A nanobody against an archaeal ribosomal-protein-alanine N-acetyltransferase

The target, ribosomal-protein-alanine N-acetyltransferase from Archaea: MKSNRITIRSVHESEIMEMLSMLAEEGIYHNEELYVLLYESYPDLMIVAEREGSLLGFVVGALSTEDSGRILVLFVRRDYRGMGIGKRLLREVIRRMVTIYGVKEITLEVHEKNETAIKLYEEFGFRKVKKLHGYYNGEDGWLMVKKIMP

The starting nanobody, numbered sequentially along its chain: EVQLVESGGGLVQPGGSLRLSCAASGRIDSTDYMGWYRQAPGKGRELVAGIIGPRSYTGYADSVKGRFTISRDNAKNTLYLQMNSLRPEDTAVYYCAFEGTAIDVGYSGDNQYWGQGTLVTVSS

Folding the sequences together gives this model.
């Protein structure tokens, strides 16, 4: 395989600061303790796309209950969008929620104007179930849910 | 939007106890982050304890392990810090913090909120 292959894998603890730095480039300043606690709680649900040691994107998940997963962040660097990386990350976090944690449903929230993400989520069987009025600083969003068939 | 109001600070002798409370209101998910931070005079704000999720995954600064306990009542949206065996070094303004865990990058901003703080003074 060529050395430029993109790998989808669990994050290494040492890469958490790189994840935070990537978010900071987008103006999102999550505190470090939040990500440390998420990693300690759900290390298998912090999944990165990387190439030659550089992170290109990531997905972060958590459990809301024993039966319900929540996708918290799905992010791909601007220069690497349109290459199917977001789709691969989404596929893997869903697979792990089902196979490792046995969830019966997966939820997420999405801004109503994020049409690209909504279309991707619908492709994976998520459906809009509730309008979230003012959820994003006065702008609306959607709660989307994927049911996991037995 | 989230509003945070701390209470329970005060003056206490070394070895004493205090219980801090933080009443949170607004749009709060049970998986969102809440934490206690403190700022002593002349120092930066530092983590004391954090908690996420309905299963109460917690983290503590080394300086408070075994003496402080963070807890969260999701029904009341209230965060607690039980502080035992207090020392003069624990003197600080204690701040409650909230951070929404879910974001839609490129469409949402930070979802971080802080209380105004409550003073704890540990002095003989």
């Amino acid at each position: 395989m060529k050395s430029n292959r993109i790998t989808i894998r669990s994050v290494h603890e040492s890469e958490i600061m790189e994840m935070l730095s990537m978010l900071a480039e987008e103006g999102i300043y999550h505190n470090e303790e939040l990500y440390v606690l998420l990693y300690e709680s759900y290390p298998d649900l912090m999944i990165v796309a990387e190439r030659e040691g550089s992170l290109l994107g990531f997905v972060v998940g958590a459990l809301s209950t024993e039966d319900s997963g929540r996708i918290l962040v799905l992010f791909v660097r601007r220069d690497y969008r349109g290459m199917g990386i977001g789709k691969r990350l989404l596929r893997e976090v869903i697979r792990r929620m089902v196979t490792i944690y046995g969830v019966k449903e997966i939820t997420l929230e999405v801004h109503e104007k994020n049409e690209t993400a909504i279309k991707l989520y619908e492709e994976f069987g998520f459906r809009k179930v509730k309008k979230l009025h003012g959820y994003y600083n006065g702008e609306d969003g959607w709660l989307m849910v994927k049911k996991i068939m037995p | 939007e989230v509003q945070l109001v701390e209470s329970g600070g005060g003056l206490v002798q070394p070895g004493g106890s205090l219980r801090l409370s933080c009443a949170a209101s607004g749009r709060i998910d049970s998986t969102d982050y809440m934490g206690w931070y403190r700022q002593a005079p002349g120092k930066g704000r530092e983590l004391v304890a954090g908690i996420i999720g309905p299963r109460s995954y917690t983290g503590y600064a080394d300086s408070v392990k075994g003496r402080f306990t963070i807890s969260r009542d999701n029904a009341k949206n209230t965060l607690y810090l039980q502080m035992n065996s207090l020392r003069p070094e624990d003197t600080a303004v204690y701040y409650c913090a909230f951070e929404g865990t879910a974001i839609d990058v490129g469409y949402s901003g930070d979802n971080q909120y802080w209380g105004q703080g409550t003073l704890v003074t540990v002095s003989s």

All structures and binding outcomes here are predicted by computer, and none has been measured.

The first mutant carries T31→S in CDR1 and is predicted to bind more tightly than the starting design. Serine keeps the hydrogen bond to the target's R70 but gives up threonine's packing against the target's S64. Elsewhere, the binder's Y37 and the backbone of its G53 gain hydrogen bonds to the target's N31 and Y42, respectively, and the binder's P54 meets the target's T65. Removing a methyl group may let the nanobody settle more closely. This becomes the best design so far.

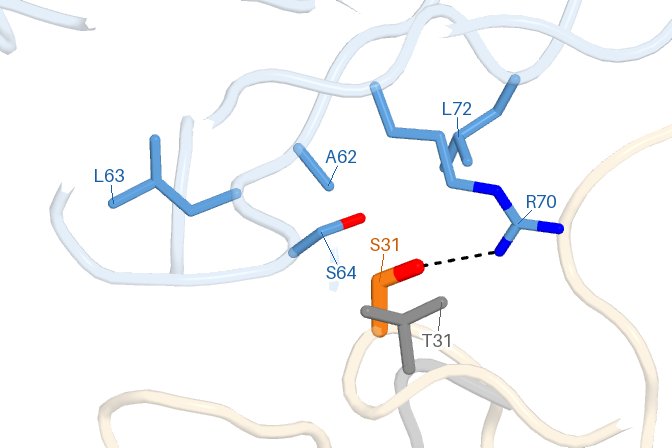
T31→S beside the target's S64 and R70, with the old side chain gray, the new one orange and target residues blue. These views use one predicted model apiece and draw its polar contacts as dashes; a bond that most other predictions lack is treated as absent in the text.

Combining Y107→Q and D110→V in CDR3 is predicted to be severely damaging, and neither is kept. The tyrosine lay against the target's H111, K113 and N114, while the aspartate touched the target's Y29 and hydrogen-bonded to its backbone. Glutamine lacks the broad ring and valine has no polar side chain, but the mutant yields no reliable complex in which to examine either loss.

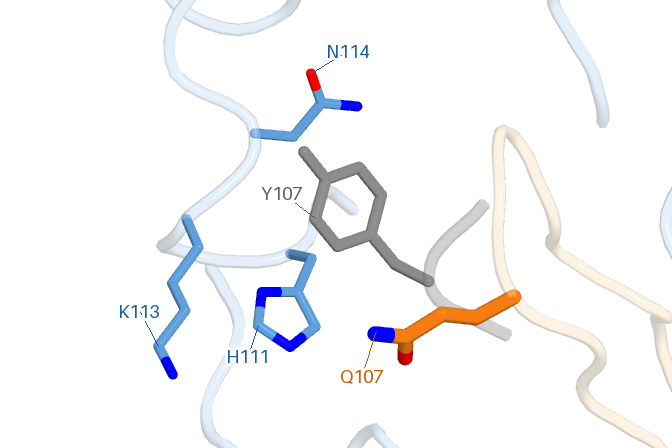
Y107→Q near the target's H111, K113 and N114, with the mutant overlaid on the earlier pose.

With S30→T in CDR1 and I103→V and S108→R in CDR3, the nanobody is predicted to bind more weakly than the best design so far. Threonine preserves the hydrogen bond to the backbone of the target's S64. Valine retains most of isoleucine's contacts but no longer reaches the target's L23, and arginine finds the backbone of the target's G27. Meanwhile, the binder's T101 and D110 lose hydrogen bonds to the target's R70 and Y29, respectively. These indirect losses may outweigh the new bond, and all three changes are dropped.

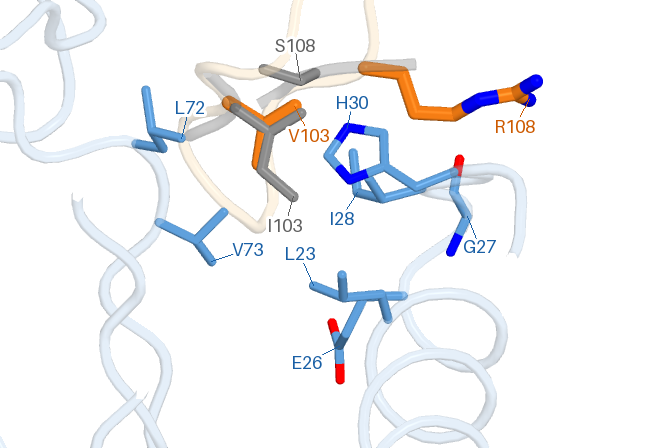
I103→V and S108→R among the target's L23, G27, I28, H30 and V73.

S31→D alone is predicted to weaken binding greatly. The serine's hydrogen bond to the target's R70 might seem easy to upgrade to a salt bridge, yet no credible pose emerges. The binder's D29 and D32 are already close to that arginine, so a third carboxylate may bring more repulsion and a greater cost of shedding water than it repays. Serine stays.

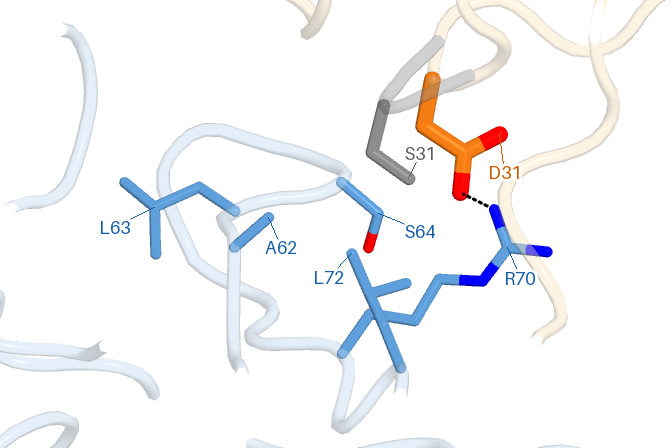
S31→D beside the target's L63, S64 and R70.

Three CDR3 changes, G100→R, A102→S and I103→V, are together predicted to be advantageous. Where glycine only grazed the target's H30, arginine rests on the target's Y135 and hydrogen-bonds to it. Serine keeps alanine's contact with the target's L72 and adds a hydrogen bond to the target's E109. Valine gives up the target's L23 and H30 but holds I28, V73 and the backbone pairing with L72. Farther along, the binder's D110 trades the target's Y29 for N137, and the binder's N111 bonds to the target's H30. The new polar contacts plausibly explain the gain, though no single change can be credited. All three are carried forward.

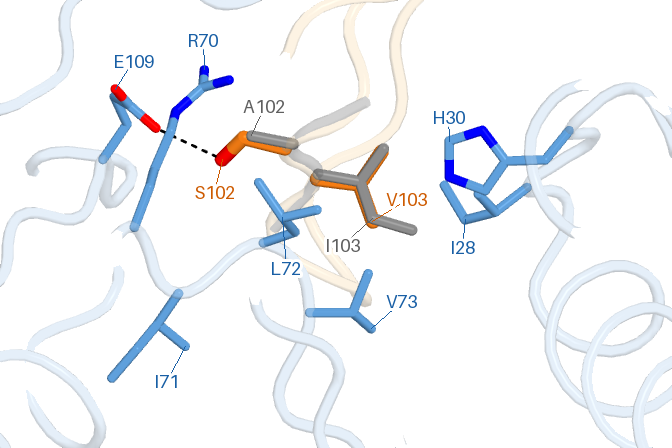
I103→V and A102→S with the target's I28, L72, V73 and E109.

Much weaker binding is predicted for D32→N in CDR1 combined with G53→S and R55→E in CDR2, and the set is rejected. The binder's D32 and R55 formed salt bridges with the target's R70 and E66, respectively, and its G53 backbone bonded to the target's Y42. The mutant neutralizes one charge, reverses another and adds a side chain at a close backbone contact. Any of these could matter, and there is no dependable pose to tell them apart.

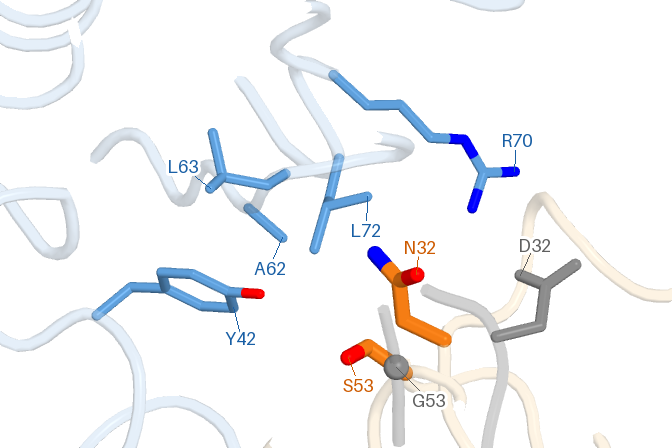
D32→N and G53→S near the target's R70 and Y42, with the mutant overlaid on the earlier pose.

The CDR3 pair V103→L and D104→N is predicted to be highly damaging. Leucine only brushes the target's H30 and L72, losing valine's packing on I28 and V73 and its backbone pairing with L72. Asparagine touches the target's V110 and bonds to Y136, but forfeits aspartate's hydrogen bonds to the target's N114 and H111 backbone. The binder's E99 also lets go of the target's H30. Valine and isoleucine branch next to the backbone and favor an extended chain, which may explain why they hold the pairing here. Neither change is retained.

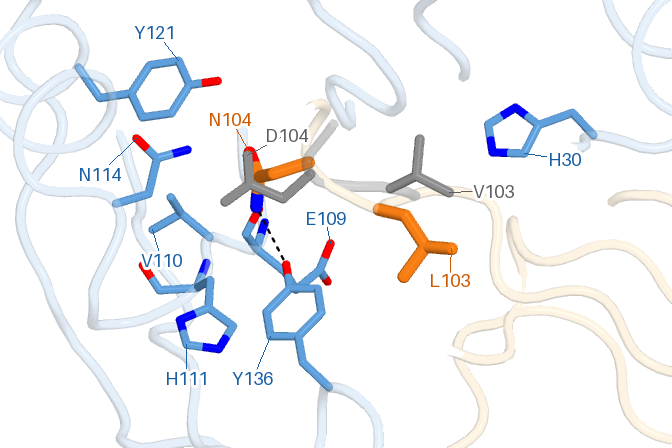
D104→N and V103→L among the target's H30, V110, H111, N114 and Y136.

A mutant with E99→R and Y107→H in CDR3 is predicted to bind more weakly and is set aside. Glutamate hydrogen-bonded to the target's H30 and N31 backbone, whereas arginine bonds to the Y29 backbone and keeps only the packing on L34. A side chain that donates hydrogen bonds is probably a poor substitute for one that accepts them. The smaller histidine ring still meets the target's H111 and N114 but misses K113, and the binder's R100 loses its bond to the target's Y135.

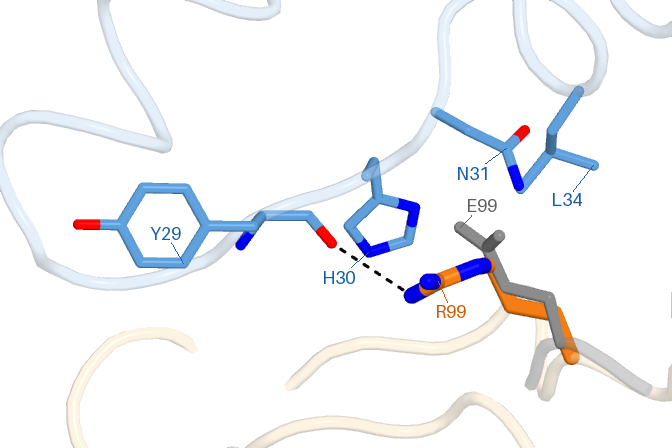
E99→R beside the target's Y29, H30, N31 and L34.

Weaker binding is also predicted when I51→R and Y57→M in CDR2 accompany Y107→A in CDR3. Position 51 scarcely reaches the target's L37 with either side chain. Methionine keeps the target's S41 but loses Y42, and alanine touches the target's H111 and Y136 while leaving K113 and N114 uncovered. Removing two aromatic rings probably costs useful surface, so the best design so far is unchanged.

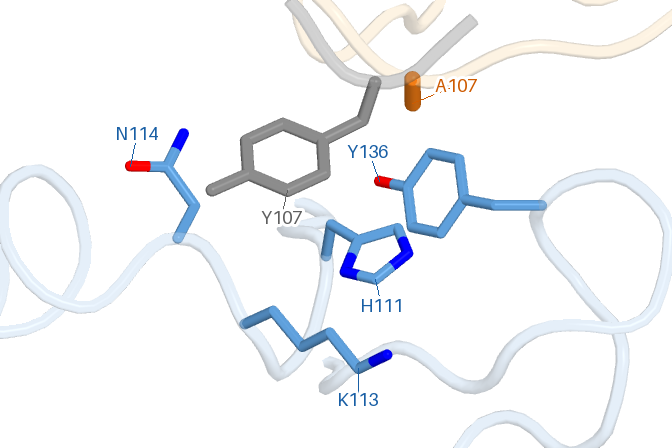
Y107→A with the target's H111, K113, N114 and Y136.

The mutant with G109→N and N111→L, late in CDR3, is predicted to bind more tightly. Asparagine lies against the target's N137, which glycine hardly reached. Leucine replaces a hydrogen bond to the target's H30 with nonpolar packing on the same residue. The binder's D104 gains contact with the target's V110, while the binder's D110 loses its backbone bond to N137. Closer packing may be worth more here than exposed hydrogen bonds, for which water competes. Both changes enter the best design so far.

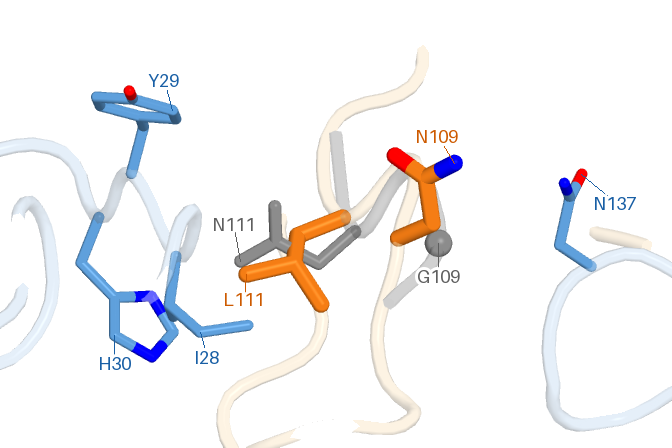
N111→L and G109→N near the target's H30 and N137.

Restoring two original CDR3 residues, R100→G and V103→I, leaves predicted binding essentially unchanged. The contacts of position 100 with the target's Y135 disappear, but isoleucine again reaches the target's L23, I28 and H30. The binder's Y107 also gains bonds to the backbone of the target's K113 and N114. Gains and losses may cancel, and the arginine is evidently dispensable in this combination. With no clear benefit, the binder keeps R100 and V103.

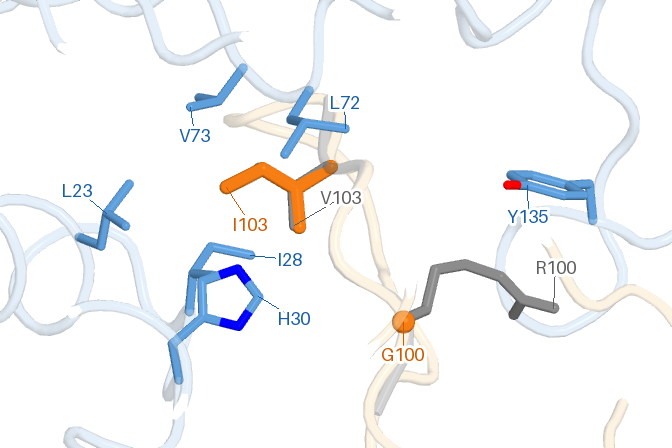
V103→I and R100→G among the target's L23, I28, H30, V73 and Y135.

R27→K in CDR1, with R100→Y and S108→P in CDR3, is predicted to be tolerated. Lysine stays on the target's Y135, gives up L132 and bonds to the H133 backbone, without arginine's close approach to the like-charged K130. Tyrosine at 100 makes only glancing contacts, losing the bond to the target's Y135, and proline at 108 is as peripheral as serine was. These positions appear permissive, but the changes bring no gain and are not adopted.

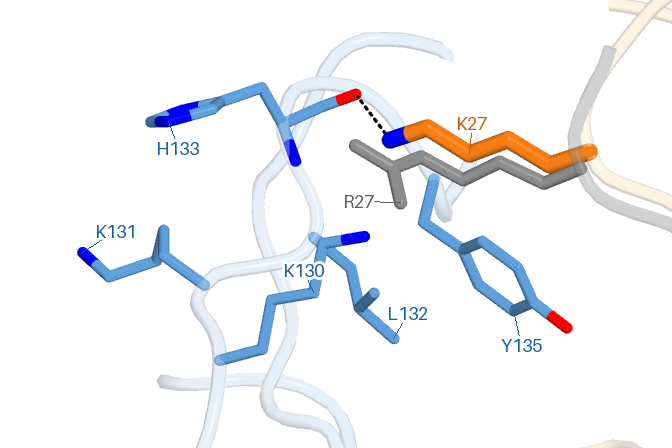
R27→K beside the target's K130, L132, H133 and Y135.

Changing all three loops, through S31→G, Y57→V and L111→E, is predicted to weaken binding drastically. Glycine removes the hydroxyl that bonded to the target's R70, valine removes the ring that covered the target's S41 and Y42, and glutamate puts a charge where leucine met the target's H30. No convincing complex is found, so the cause remains open. The mutant is discarded.

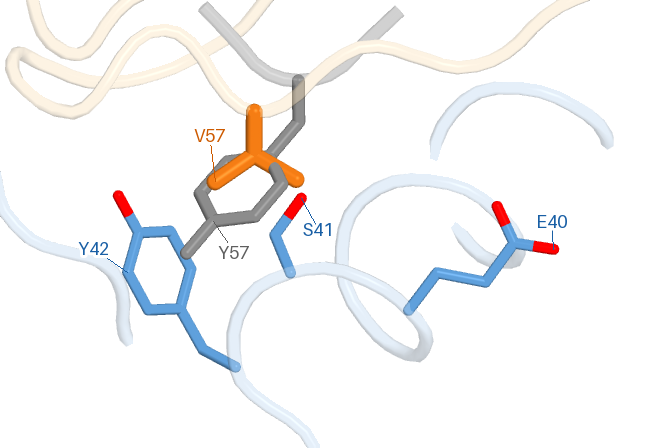
Y57→V with the target's E40, S41 and Y42.

A large loss of predicted binding follows S102→I, V103→T and D110→N in CDR3. Isoleucine touches the target's E109 but cannot hydrogen-bond to it as serine did. Threonine gives up packing on the target's V73, while bonding to H30 and pairing with the backbone of both L72 and L74. Asparagine finds the backbone of the target's Y29. However, the binder's E99 and T101 lose their bonds to the target's H30 and R70, respectively. Exchanging polar and nonpolar character at 102 and 103 may unsettle the loop despite its new bonds, and none of the changes is kept.

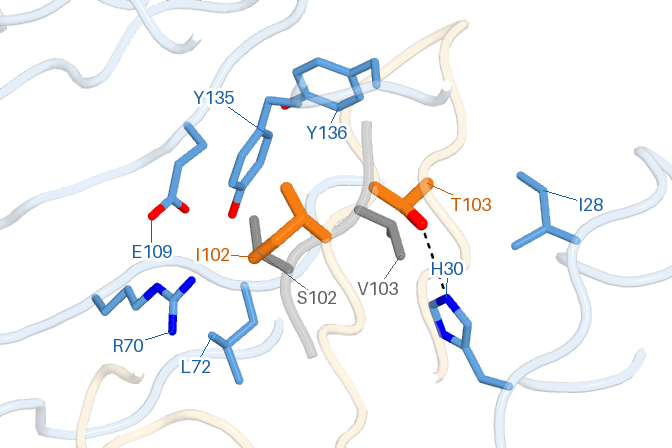
V103→T and S102→I among the target's I28, H30, L72 and E109.

On its own, D110→Q in CDR3 is predicted to be neutral. The aspartate hardly touches the target's N137, and glutamine makes a backbone hydrogen bond there, while the binder's Y37 loses its bond to the target's N31. The negative charge at 110 therefore seems unnecessary in this design, although aspartate remains.

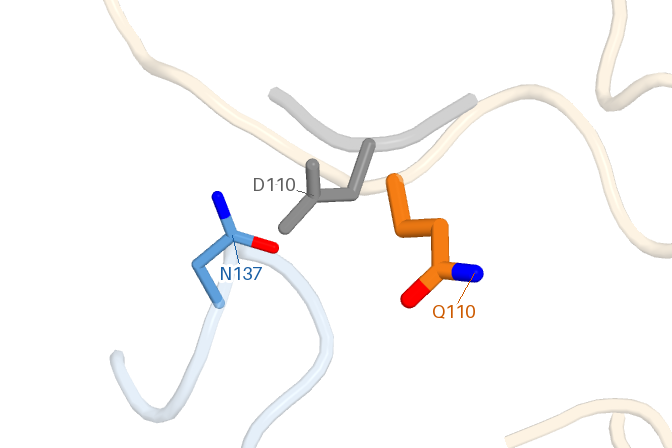
D110→Q next to the target's N137.

The CDR1 changes R27→Y and S30→Q are likewise predicted to be tolerated. Tyrosine keeps the packing on the target's L132 and Y135, removes the like-charge approach to K130 and hydrogen-bonds to E109. Glutamine loses serine's bond to the backbone of the target's S64. One effect may offset the other, and the best design so far stands.

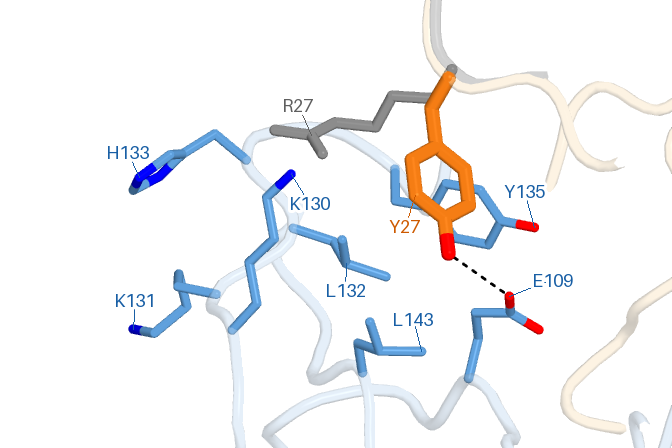
R27→Y among the target's E109, K130, L132 and Y135.

With S102→Y and Y107→F in CDR3, the nanobody is predicted to bind more weakly. Phenylalanine preserves the packing on the target's H111, K113 and N114. Tyrosine at 102 spreads across the target's R70, L72, Y135 and Y136 but loses the bond to E109, and the binder's R27, D29 and Y37 each lose a contact. The bulky ring may displace its neighbors, though the missing hydroxyl at 107 could also contribute. Both changes are dropped.

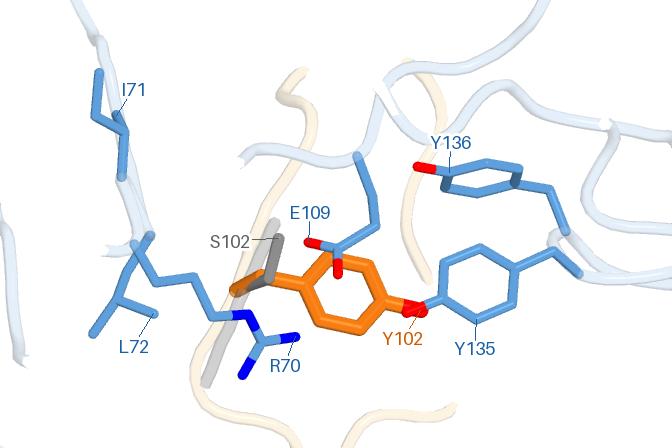
S102→Y surrounded by the target's R70, L72, E109, Y135 and Y136.

G59→L in CDR2, with S102→G and V105→L in CDR3, is predicted to bind far more weakly and is not carried forward. Leucine at 59 gains contact with the target's E33, while glycine at 102 loses the bond to E109 and most of the contact with L72. Leucine at 105 leaves the target's E26 and F75 for L74, T116, A117 and L120, and the binder's E99 loses its bonds to the target's H30 and N31. The loop seems to shift into an arrangement whose new contacts do not repay the old.

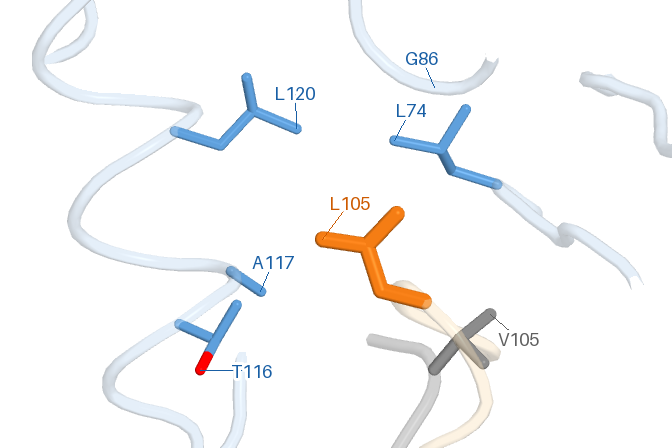
V105→L near the target's L74, T116, A117 and L120, with the earlier binder overlaid on the new pose.

The best design overall combines T31→S, G100→R, A102→S, I103→V, G109→N and N111→L. It has a confidently modelled interface and is predicted to bind much more tightly than the starting nanobody.

Its sequence is: EVQLVESGGGLVQPGGSLRLSCAASGRIDSSDYMGWYRQAPGKGRELVAGIIGPRSYTGYADSVKGRFTISRDNAKNTLYLQMNSLRPEDTAVYYCAFERTSVDVGYSNDLQYWGQGTLVTVSS

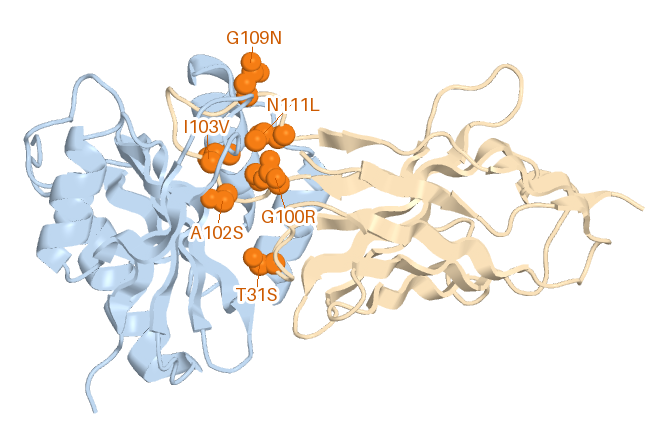
The whole final complex, with the target pale blue, the binder pale orange and side chains that differ from the start shown as orange spheres.

Against this target, the predictions favor a CDR3 that pairs its backbone with the target's L72 through valine or isoleucine at binder position 103. Around it, they favor glutamate at 99 for the target's H30 and N31, a small serine at 102 for E109, aspartate at 104 for H111 and N114, valine at 105 for E26 and F75, and tyrosine at 107 across H111, K113 and N114. The binder's N109 and L111 add packing on the target's N137 and H30. Most of these preferences are inferred from combined changes.

In CDR1, the predictions favor a small, neutral serine at 31, with the binder's D29 and D32 supplying the charge for the target's R70. The binder's Y33, I52 and Y57 cover the target's surface from E33 to Y42, and its R55 pairs with the target's E66. Binder positions 27, 100, 108 and 110 allow some variety. The predictions disfavor aspartate at 31 most directly, and also mutants that enlarge 102, put leucine or threonine at 103, reverse the charge at 55 or 99, or remove the rings at 57 and 107. New contacts tend not to help when they displace those already holding CDR3 in place.